# Side-chain chemistry at the interface between a minibinder and RsfS

A surface that mixes exposed hydrocarbon with charged groups sets a binder a double problem: it must cover the nonpolar patches without stranding the polar atoms between them. The site examined here, on the ribosomal silencing factor RsfS from Bacillota, was of this kind. Its strands carried aromatic and aliphatic side chains among acidic ones, flanked by a partly hydrophobic loop and a helical region. The structures and outcomes described below were all computed, and none was measured in a laboratory.

Target sequence: MDTKEQAHLIAKALSSKKGLDVEVIKISDVSVLADYIVIATGTSSTHVKALADEVEYQLDEAGFSVSHVEGHRGNGWILLDYIDIIVHVFDDKSREYYNLERLWEDGTVVKFDDVD

Starting binder sequence: SEAERLAAIDEMAKSQEKVIPALKEFVARGKKNPDPDEGDASTLDYMDTVLPEKAIEGLAALKALQ

Computed backbone of the complex, before any changes:
Amino acid sequence: MDTKEQAHLIAKALSSKKGLDVEVIKISDVSVLADYIVIATGTSSTHVKALADEVEYQLDEAGFSVSHVEGHRGNGWILLDYIDIIVHVFDDKSREYYNLERLWEDGTVVKFDDVD
Amino acid sequence: SEAERLAAIDEMAKSQEKVIPALKEFVARGKKNPDPDEGDASTLDYMDTVLPEKAIEGLAALKALQ
Repeated sequence: MDTKEQAHLIAKALSSKKGLDVEVIKISDVSVLADYIVIATGTSSTHVKALADEVEYQLDEAGFSVSHVEGHRGNGWILLDYIDIIVHVFDDKSREYYNLERLWEDGTVVKFDDVD
Repeated sequence: SEAERLAAIDEMAKSQEKVIPALKEFVARGKKNPDPDEGDASTLDYMDTVLPEKAIEGLAALKALQ
């Protein structure tokens, strides 16, 4: 499974648990930091945690372990580092304030037909 | 070709040099959040240390290939 296919699986996992504004940004052309950034919004800290848990579950089932996690239950921002993919799950307040999309505005937005 | 490969490495190195300060600026703005969640400080610290270190190491590796 290449990194684009992993990003697709992550986006599907987020969508399957009703993640909002799921966005996938290819950054491999502008940074060696990762190949993709995946961003989603949860409606509460409980929903944010559930979204992150579903990503971990789906990726573990596919044979991919998370390298590092920032944030925990009760937080409005959880970061999952999959080495070549960085996943950010925000609540609405944090998504708006931190505006992570601006950091990666030179990346390429990727659309998947079965995600939103 | 070898020339095309070296040009691509050079373009990535230039792009990476711009990404490092952009990431630092993102973290600096994030630290001004007047109402952060408890875990935000740790997440911003990760964004300010580990991710820039990956970028710096990647840039050094790209330059070594040149």

The 66-residue binder approached the site with two helices joined by a loop. Helix 1 ran from the target's Asp29–Leu33 loop to its helical region, while helix 2 lay across its strands. Each trial modified the best design so far, and substitutions were carried forward only if the prediction improved.

## The helices near target Leu103, Leu33 and Asp81

In trial 1, A22F was worth a look because it was predicted to impair binding. Ala22, in helix 1, only grazed the target's Leu103, and phenylalanine did no more. The ring apparently added bulk without finding a surface to cover, although the contacts did not explain the penalty. Alanine was retained.

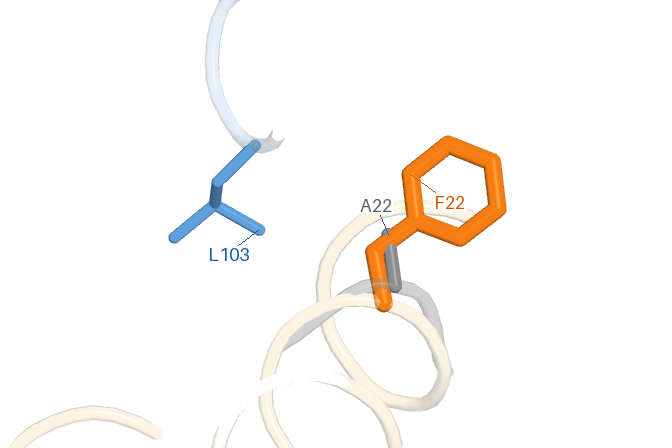
A22F beside target Leu103, with the old side chain in gray, the new one in orange and the target in blue. Only one of the repeated predictions is pictured each time, with dashes for its possible hydrogen bonds; the text goes by what most predictions agree on, which may be fewer bonds.

Trial 2 set K54R against the best design so far, and the prediction was better. Lys54, in helix 2, had formed a salt bridge with the target's Asp81. Arginine preserved it and also rested against target Ile83, suggesting that its longer reach and flat guanidinium group suited an acid with a hydrophobic neighbor. K54R was carried forward.

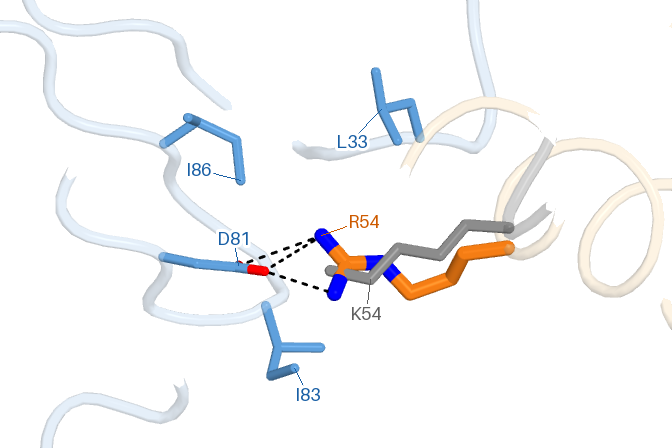
K54R with target Leu33, Asp81, Ile83 and Ile86.

Once L51Y was introduced in trial 3, binding was expected to decrease. Tyrosine kept this helix 2 position against the target's Leu33 and also reached its Ile86. Nearby, however, binder Arg54 shifted from target Ile83 to Leu33, with which binder Ala55 lost contact. The larger ring may have disturbed its neighbors, and leucine was kept.

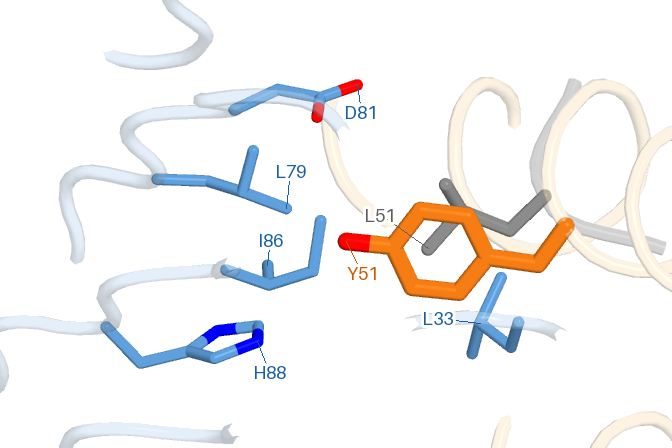
L51Y among target Leu33, Leu79, Asp81, Ile86 and His88.

A55L, in trial 4, was notable for leaving predicted binding about level. Alanine and leucine both met the target's Leu33 from helix 2. Binder Leu51 gained contact with target Ile86, while binder Arg54 exchanged target Ile83 for Leu33. The extra hydrocarbon seemed mainly to redistribute packing, and it was not adopted.

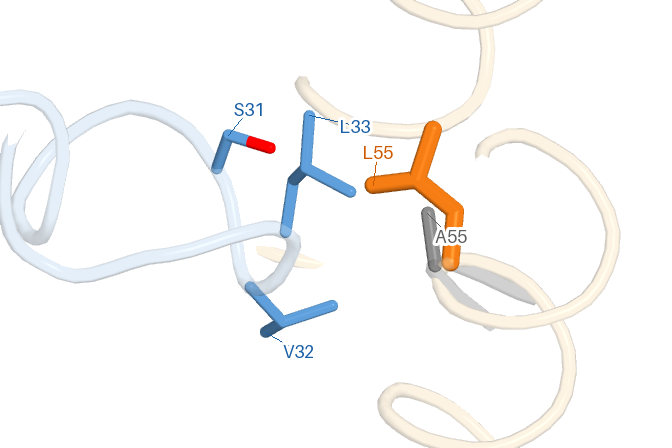
A55L beside target Ser31, Val32 and Leu33.

Trial 5 compared Y46R with the best design so far, and the prediction was far worse. Tyr46, in helix 2, had lain against the target's His68, Glu70, Leu79 and Asp81, donating or accepting a hydrogen bond at Asp81. Arginine might seem suited to those acids, but the variant could not be placed reliably, so its contacts were unknown. Positive charge was probably a poor replacement for the fitted ring, and tyrosine stayed.

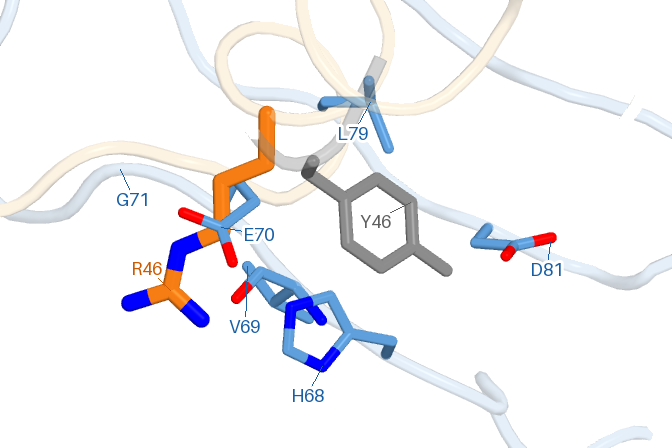
Y46R laid onto the earlier design's pose, near target His68, Glu70, Leu79 and Asp81.

## Salt bridges and the aromatic patch

With D35N in place in trial 6, binding was expected to stay level. Asp35, in the binder's loop, had paired with the target's Lys93, whereas neutral asparagine scarcely reached it. Binder Leu51 meanwhile gained contact with target Ile86. The salt bridge may have contributed little, as is common where water competes for the charges. Aspartate was retained.

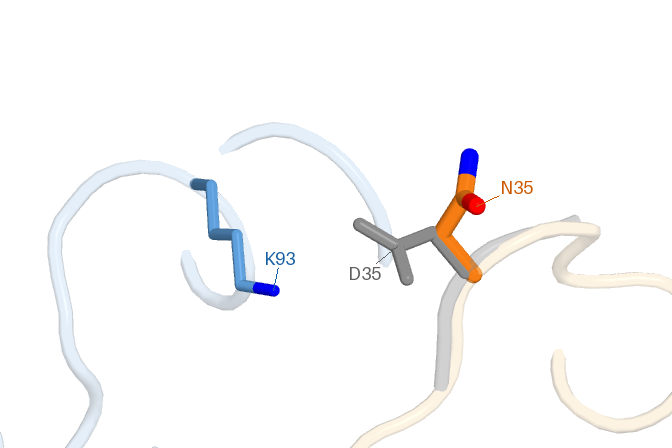
D35N beside target Lys93.

R54D, in trial 7, merited attention because it was predicted to impair binding severely. Arginine had joined helix 2 to the target's Asp81 and Ile83, and the aspartate variant yielded no trustworthy arrangement of the complex. A short acid facing target Asp81 would plausibly replace attraction with repulsion, consistent with both lysine and arginine faring better. Arg54 remained.

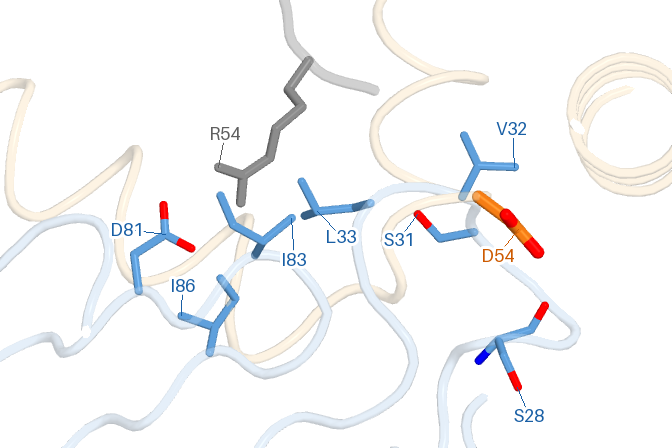
R54D laid onto the earlier design's pose, near target Leu33, Asp81, Ile83 and Ile86.

In trial 8, L44W and the best design so far were computed to be roughly equivalent. Like leucine, tryptophan at this helix 2 position touched the target's Trp77 and Tyr98. Binder Leu51 gained target Ile86, but binder Phe26 lost target Trp77, and binder Arg29 lost both its backbone hydrogen bond to target Tyr97 and its proximity to the like-charged target Arg102. Gains and losses perhaps cancelled, and leucine was kept.

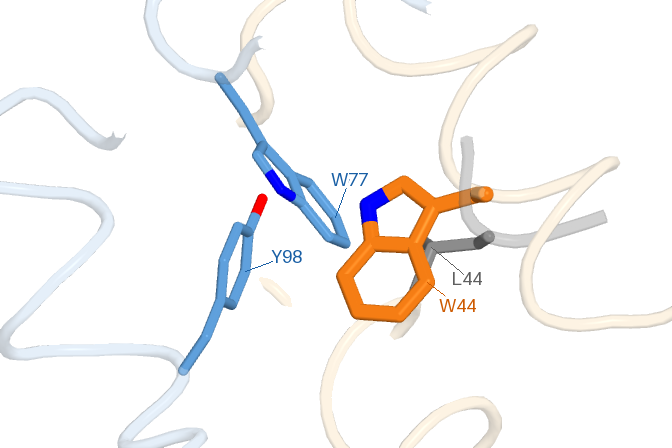
L44W with target Trp77 and Tyr98.

## Helix 1 and the strand face

Once M12S was made in trial 9, binding was expected to fall. Met12, in helix 1, had stretched along the target's Asp29, Val30, Ser31 and Val32, whereas serine merely brushed Asp29. Binder Ser15 also lost its packing against target Val30, and binder Gln16 its hydrogen bond to target Ser31. The long, flexible methionine appeared to seat this part of the helix, and it was retained.

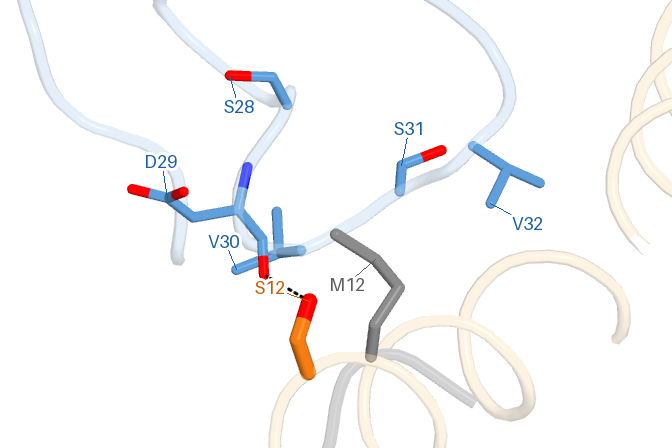
M12S along the target loop from Ser28 to Val32.

R29E, in trial 10, was of interest because predicted binding hardly moved. Arg29, in helix 1, had sat near the target's Arg102, and glutamate removed that meeting of like charges while keeping the backbone hydrogen bond to target Tyr97. A backbone contact can survive a change of side chain, which may explain the tolerance. Packing along helix 2 also shifted, and the substitution was set aside.

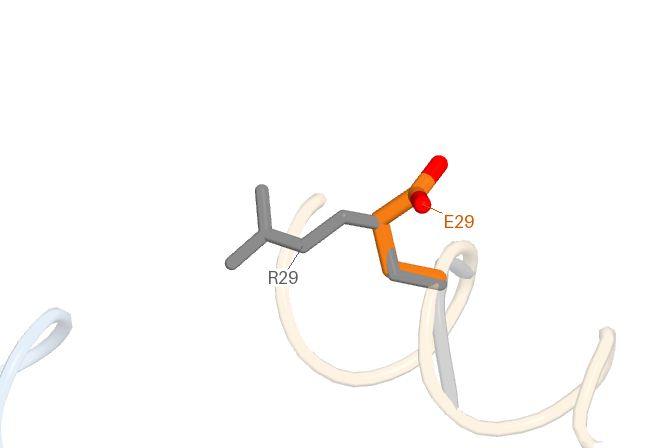
R29E, with no target residue close enough to be drawn.

Trial 11 weighed S15V+Y46N against the best design so far, and the prediction was far worse. Ser15, in helix 1, had touched the target's Val30, and Tyr46, in helix 2, had covered the strands around target Leu79. No dependable binding geometry emerged. Loss of the ring was a plausible cause given Y46R, but neither substitution was tested alone, and both were discarded.

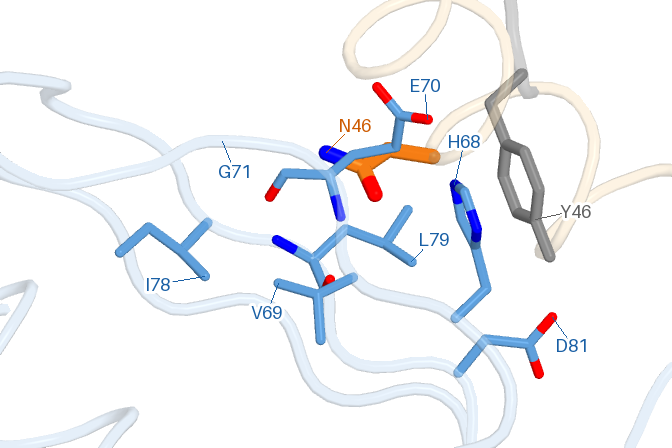
Y46N laid onto the earlier design's pose, near target His68, Glu70, Leu79 and Asp81.

When K18H was considered in trial 12, binding was expected to increase. Lys18, in helix 1, had formed a salt bridge with the target's Asp106, yet histidine had no persistent partner on the target. Instead, binder Gln16 gained a hydrogen bond between its backbone and that of target Val30, and binder Leu51 reached target Ile86. The benefit was presumably indirect, perhaps a small change in how the helices settled. K18H was carried forward alongside K54R.

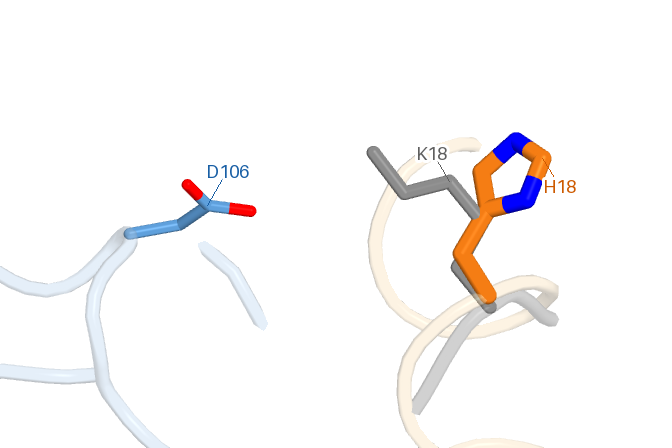
K18H beside target Asp106.

## Helix 2 and the surroundings of target Glu70

R29E+T43I, in trial 13, was instructive because it left predicted binding essentially unchanged. In helix 2, Thr43 had contacted the target's Glu70, Trp77 and Leu79, and isoleucine extended this to Gly71 and Ile78. In helix 1, Glu29 lost the backbone hydrogen bond to target Tyr97. Among other shifts, binder Asp37 engaged target Asn75 and binder Met12 left target Val30. These exchanges brought no clear advantage, and neither substitution was kept.

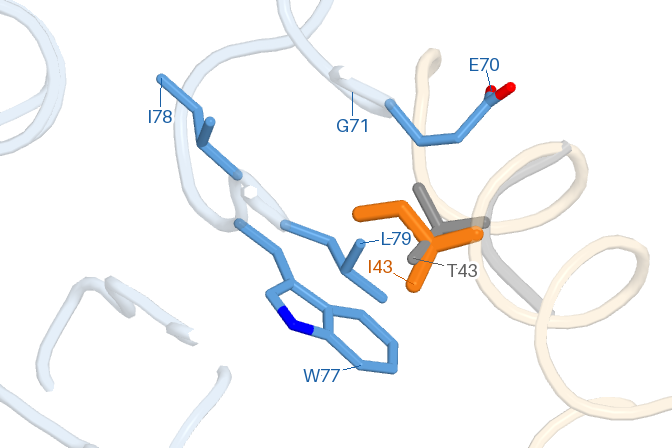
T43I with target Glu70, Gly71, Trp77, Ile78 and Leu79.

Trial 14 set S42A against the best design so far, with an equivalent prediction. Ser42, in helix 2, had hydrogen-bonded to the target's Glu70, which alanine only skimmed, while binder Asp37 gained packing against target Gly76. The hydroxyl's bond may have been worth little more than one to water. The substitution was not adopted from this trial.

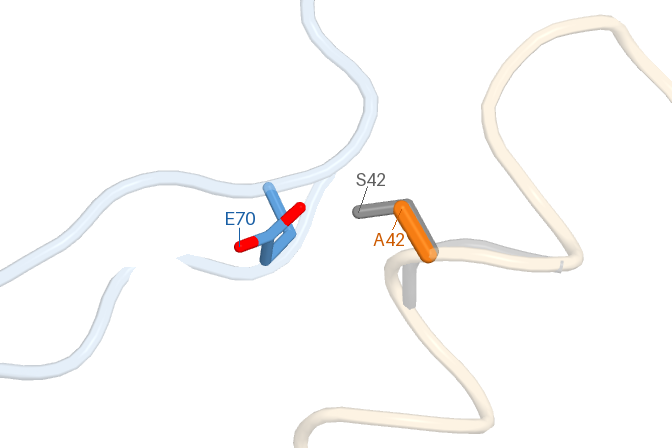
S42A beside target Glu70.

With T43I alone, in trial 15, binding was expected to hold steady. Isoleucine again added the target's Gly71 and Ile78 to threonine's partners, and binder Asp40 came against target Trp77. Either β-branched side chain seemed adequate here, and a wider footprint did not in itself improve the prediction. Threonine stayed.

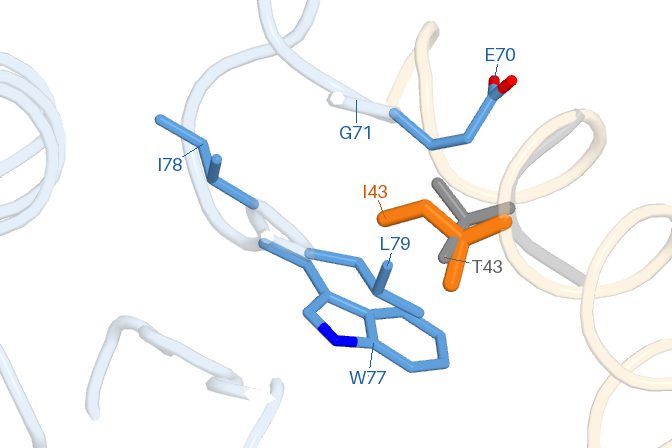
T43I among target Glu70, Gly71, Trp77, Ile78 and Leu79.

S42A+P52L, in trial 16, deserved a look because it was predicted to improve binding. Ala42 traded serine's hydrogen bond for packing against the target's Glu70, whereas position 52, also in helix 2, had no lasting target contact before or after. In helix 1, Ser15 gained a hydrogen bond to the backbone of target Val30 as Gln16 lost one, and Gln16 and Val19 settled against target Val32 and Ser31, respectively. Binder Leu23 and Leu51 each gave up some packing.

Since S42A alone had been neutral, the gain appeared to depend on P52L, by itself or together with Ala42. Proline lacks the amide hydrogen used in helical hydrogen bonding, so its replacement may have regularized helix 2. Both substitutions were carried forward.

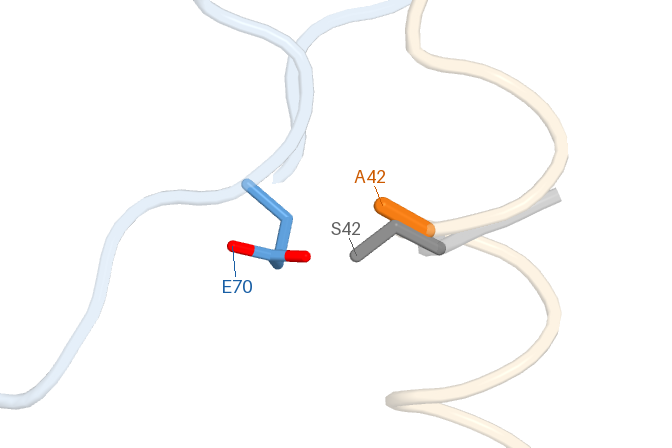
S42A with target Glu70.

In trial 17, E57K was computed to be about equal to the best design so far. Neither glutamate nor lysine at this helix 2 position engaged the target consistently, which probably explained why reversing the charge mattered so little. Glutamate was retained.

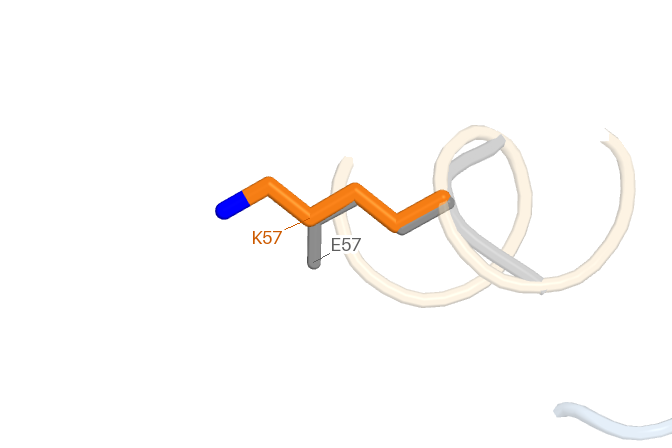
E57K, with no target residue near enough to be drawn.

## The target loop around Val30

Once S15Q was introduced in trial 18, binding was expected to decrease. Glutamine still rested on the target's Val30 from helix 1 but lost serine's hydrogen bond to its backbone. Binder Leu51 regained target Leu33, apparently without compensating. A short hydroxyl side chain seemed better matched to the nearby backbone than a long amide, and serine was kept.

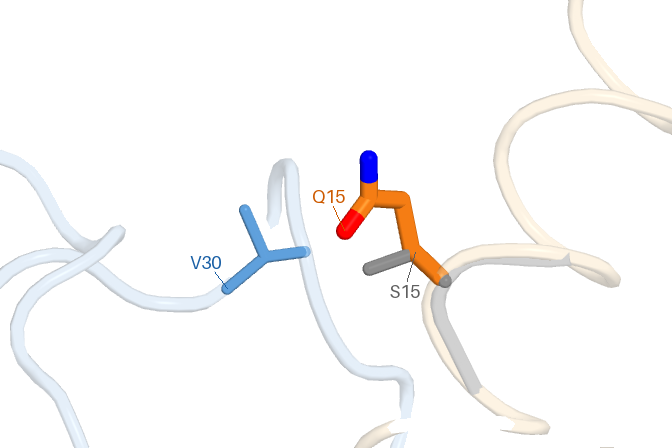
S15Q beside target Val30.

Q16L+G39S, in trial 19, was noteworthy because it was predicted to weaken binding. Gln16, in helix 1, had lain against the target's Ser31 and Val32, hydrogen-bonding to the former and to the backbone of the latter. Leucine kept only the packing against Ser31. In the binder's loop, Gly39 had lightly touched target Gly71 and Gly74, whereas serine hydrogen-bonded to target Asn75. Binder Val19, Arg54 and Leu62 all lost contacts with the target's Ser31–Leu33 stretch. Loss of the amide was a plausible cause, but the substitutions were not separated, and neither was adopted.

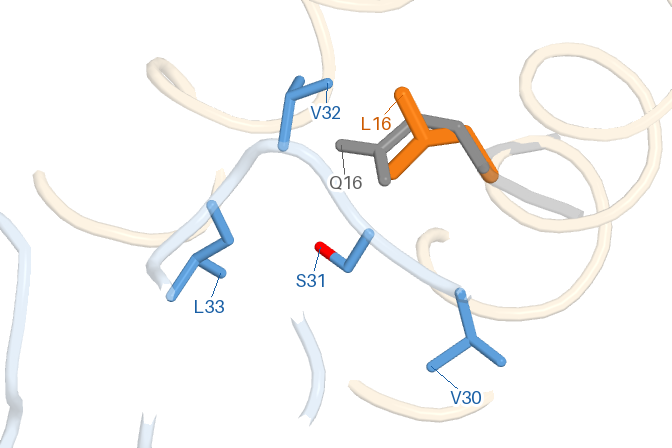
Q16L with target Val30, Ser31, Val32 and Leu33.

## The interface as a whole

The best design overall came from trial 16 and carried K18H+S42A+P52L+K54R. It was predicted to bind far better than the starting design, and its interface was modelled with confidence.

Final binder sequence: SEAERLAAIDEMAKSQEHVIPALKEFVARGKKNPDPDEGDAATLDYMDTVLLERAIEGLAALKALQ

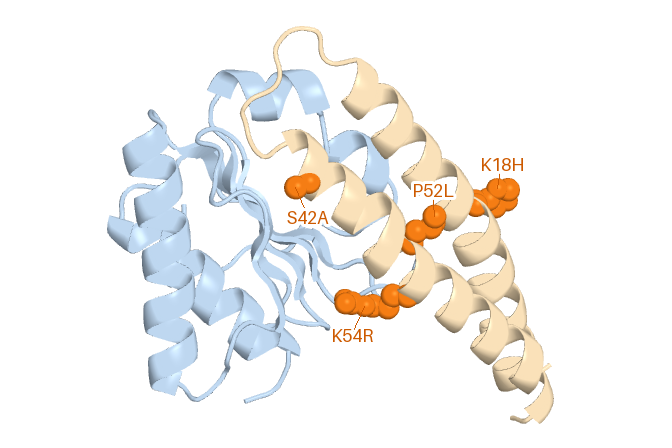
The final complex, with the target in pale blue, the binder in pale orange and the side chains that differ from the start as orange spheres.

On the target's strands, the predictions favored a binder with tyrosine at position 46 and a long cation, preferably arginine, at 54, both engaging target Asp81. Along the target's Asp29–Leu33 loop, they favored a long nonpolar side chain at binder position 12, a small hydroxyl at 15 and, less certainly, an amide at 16. Binder Phe26 and Met47 covered the hydrophobic surface around target Trp77, although neither was varied. Away from direct contact, histidine was preferred to lysine at binder position 18, and leucine to proline at 52 when paired with Ala42.

The predictions disfavored removing the binder's ring at 46, placing an acid at 54, shortening 12 to serine, lengthening 15 to glutamine, and introducing aromatic bulk at 22 or 51. They were largely indifferent to the charge changes tried at 29, 35 and 57, and to larger hydrophobic side chains at 43, 44 and 55. Overall, they favored a close chemical match to the target's Asp81 region and Val30 loop over the simple addition of contact.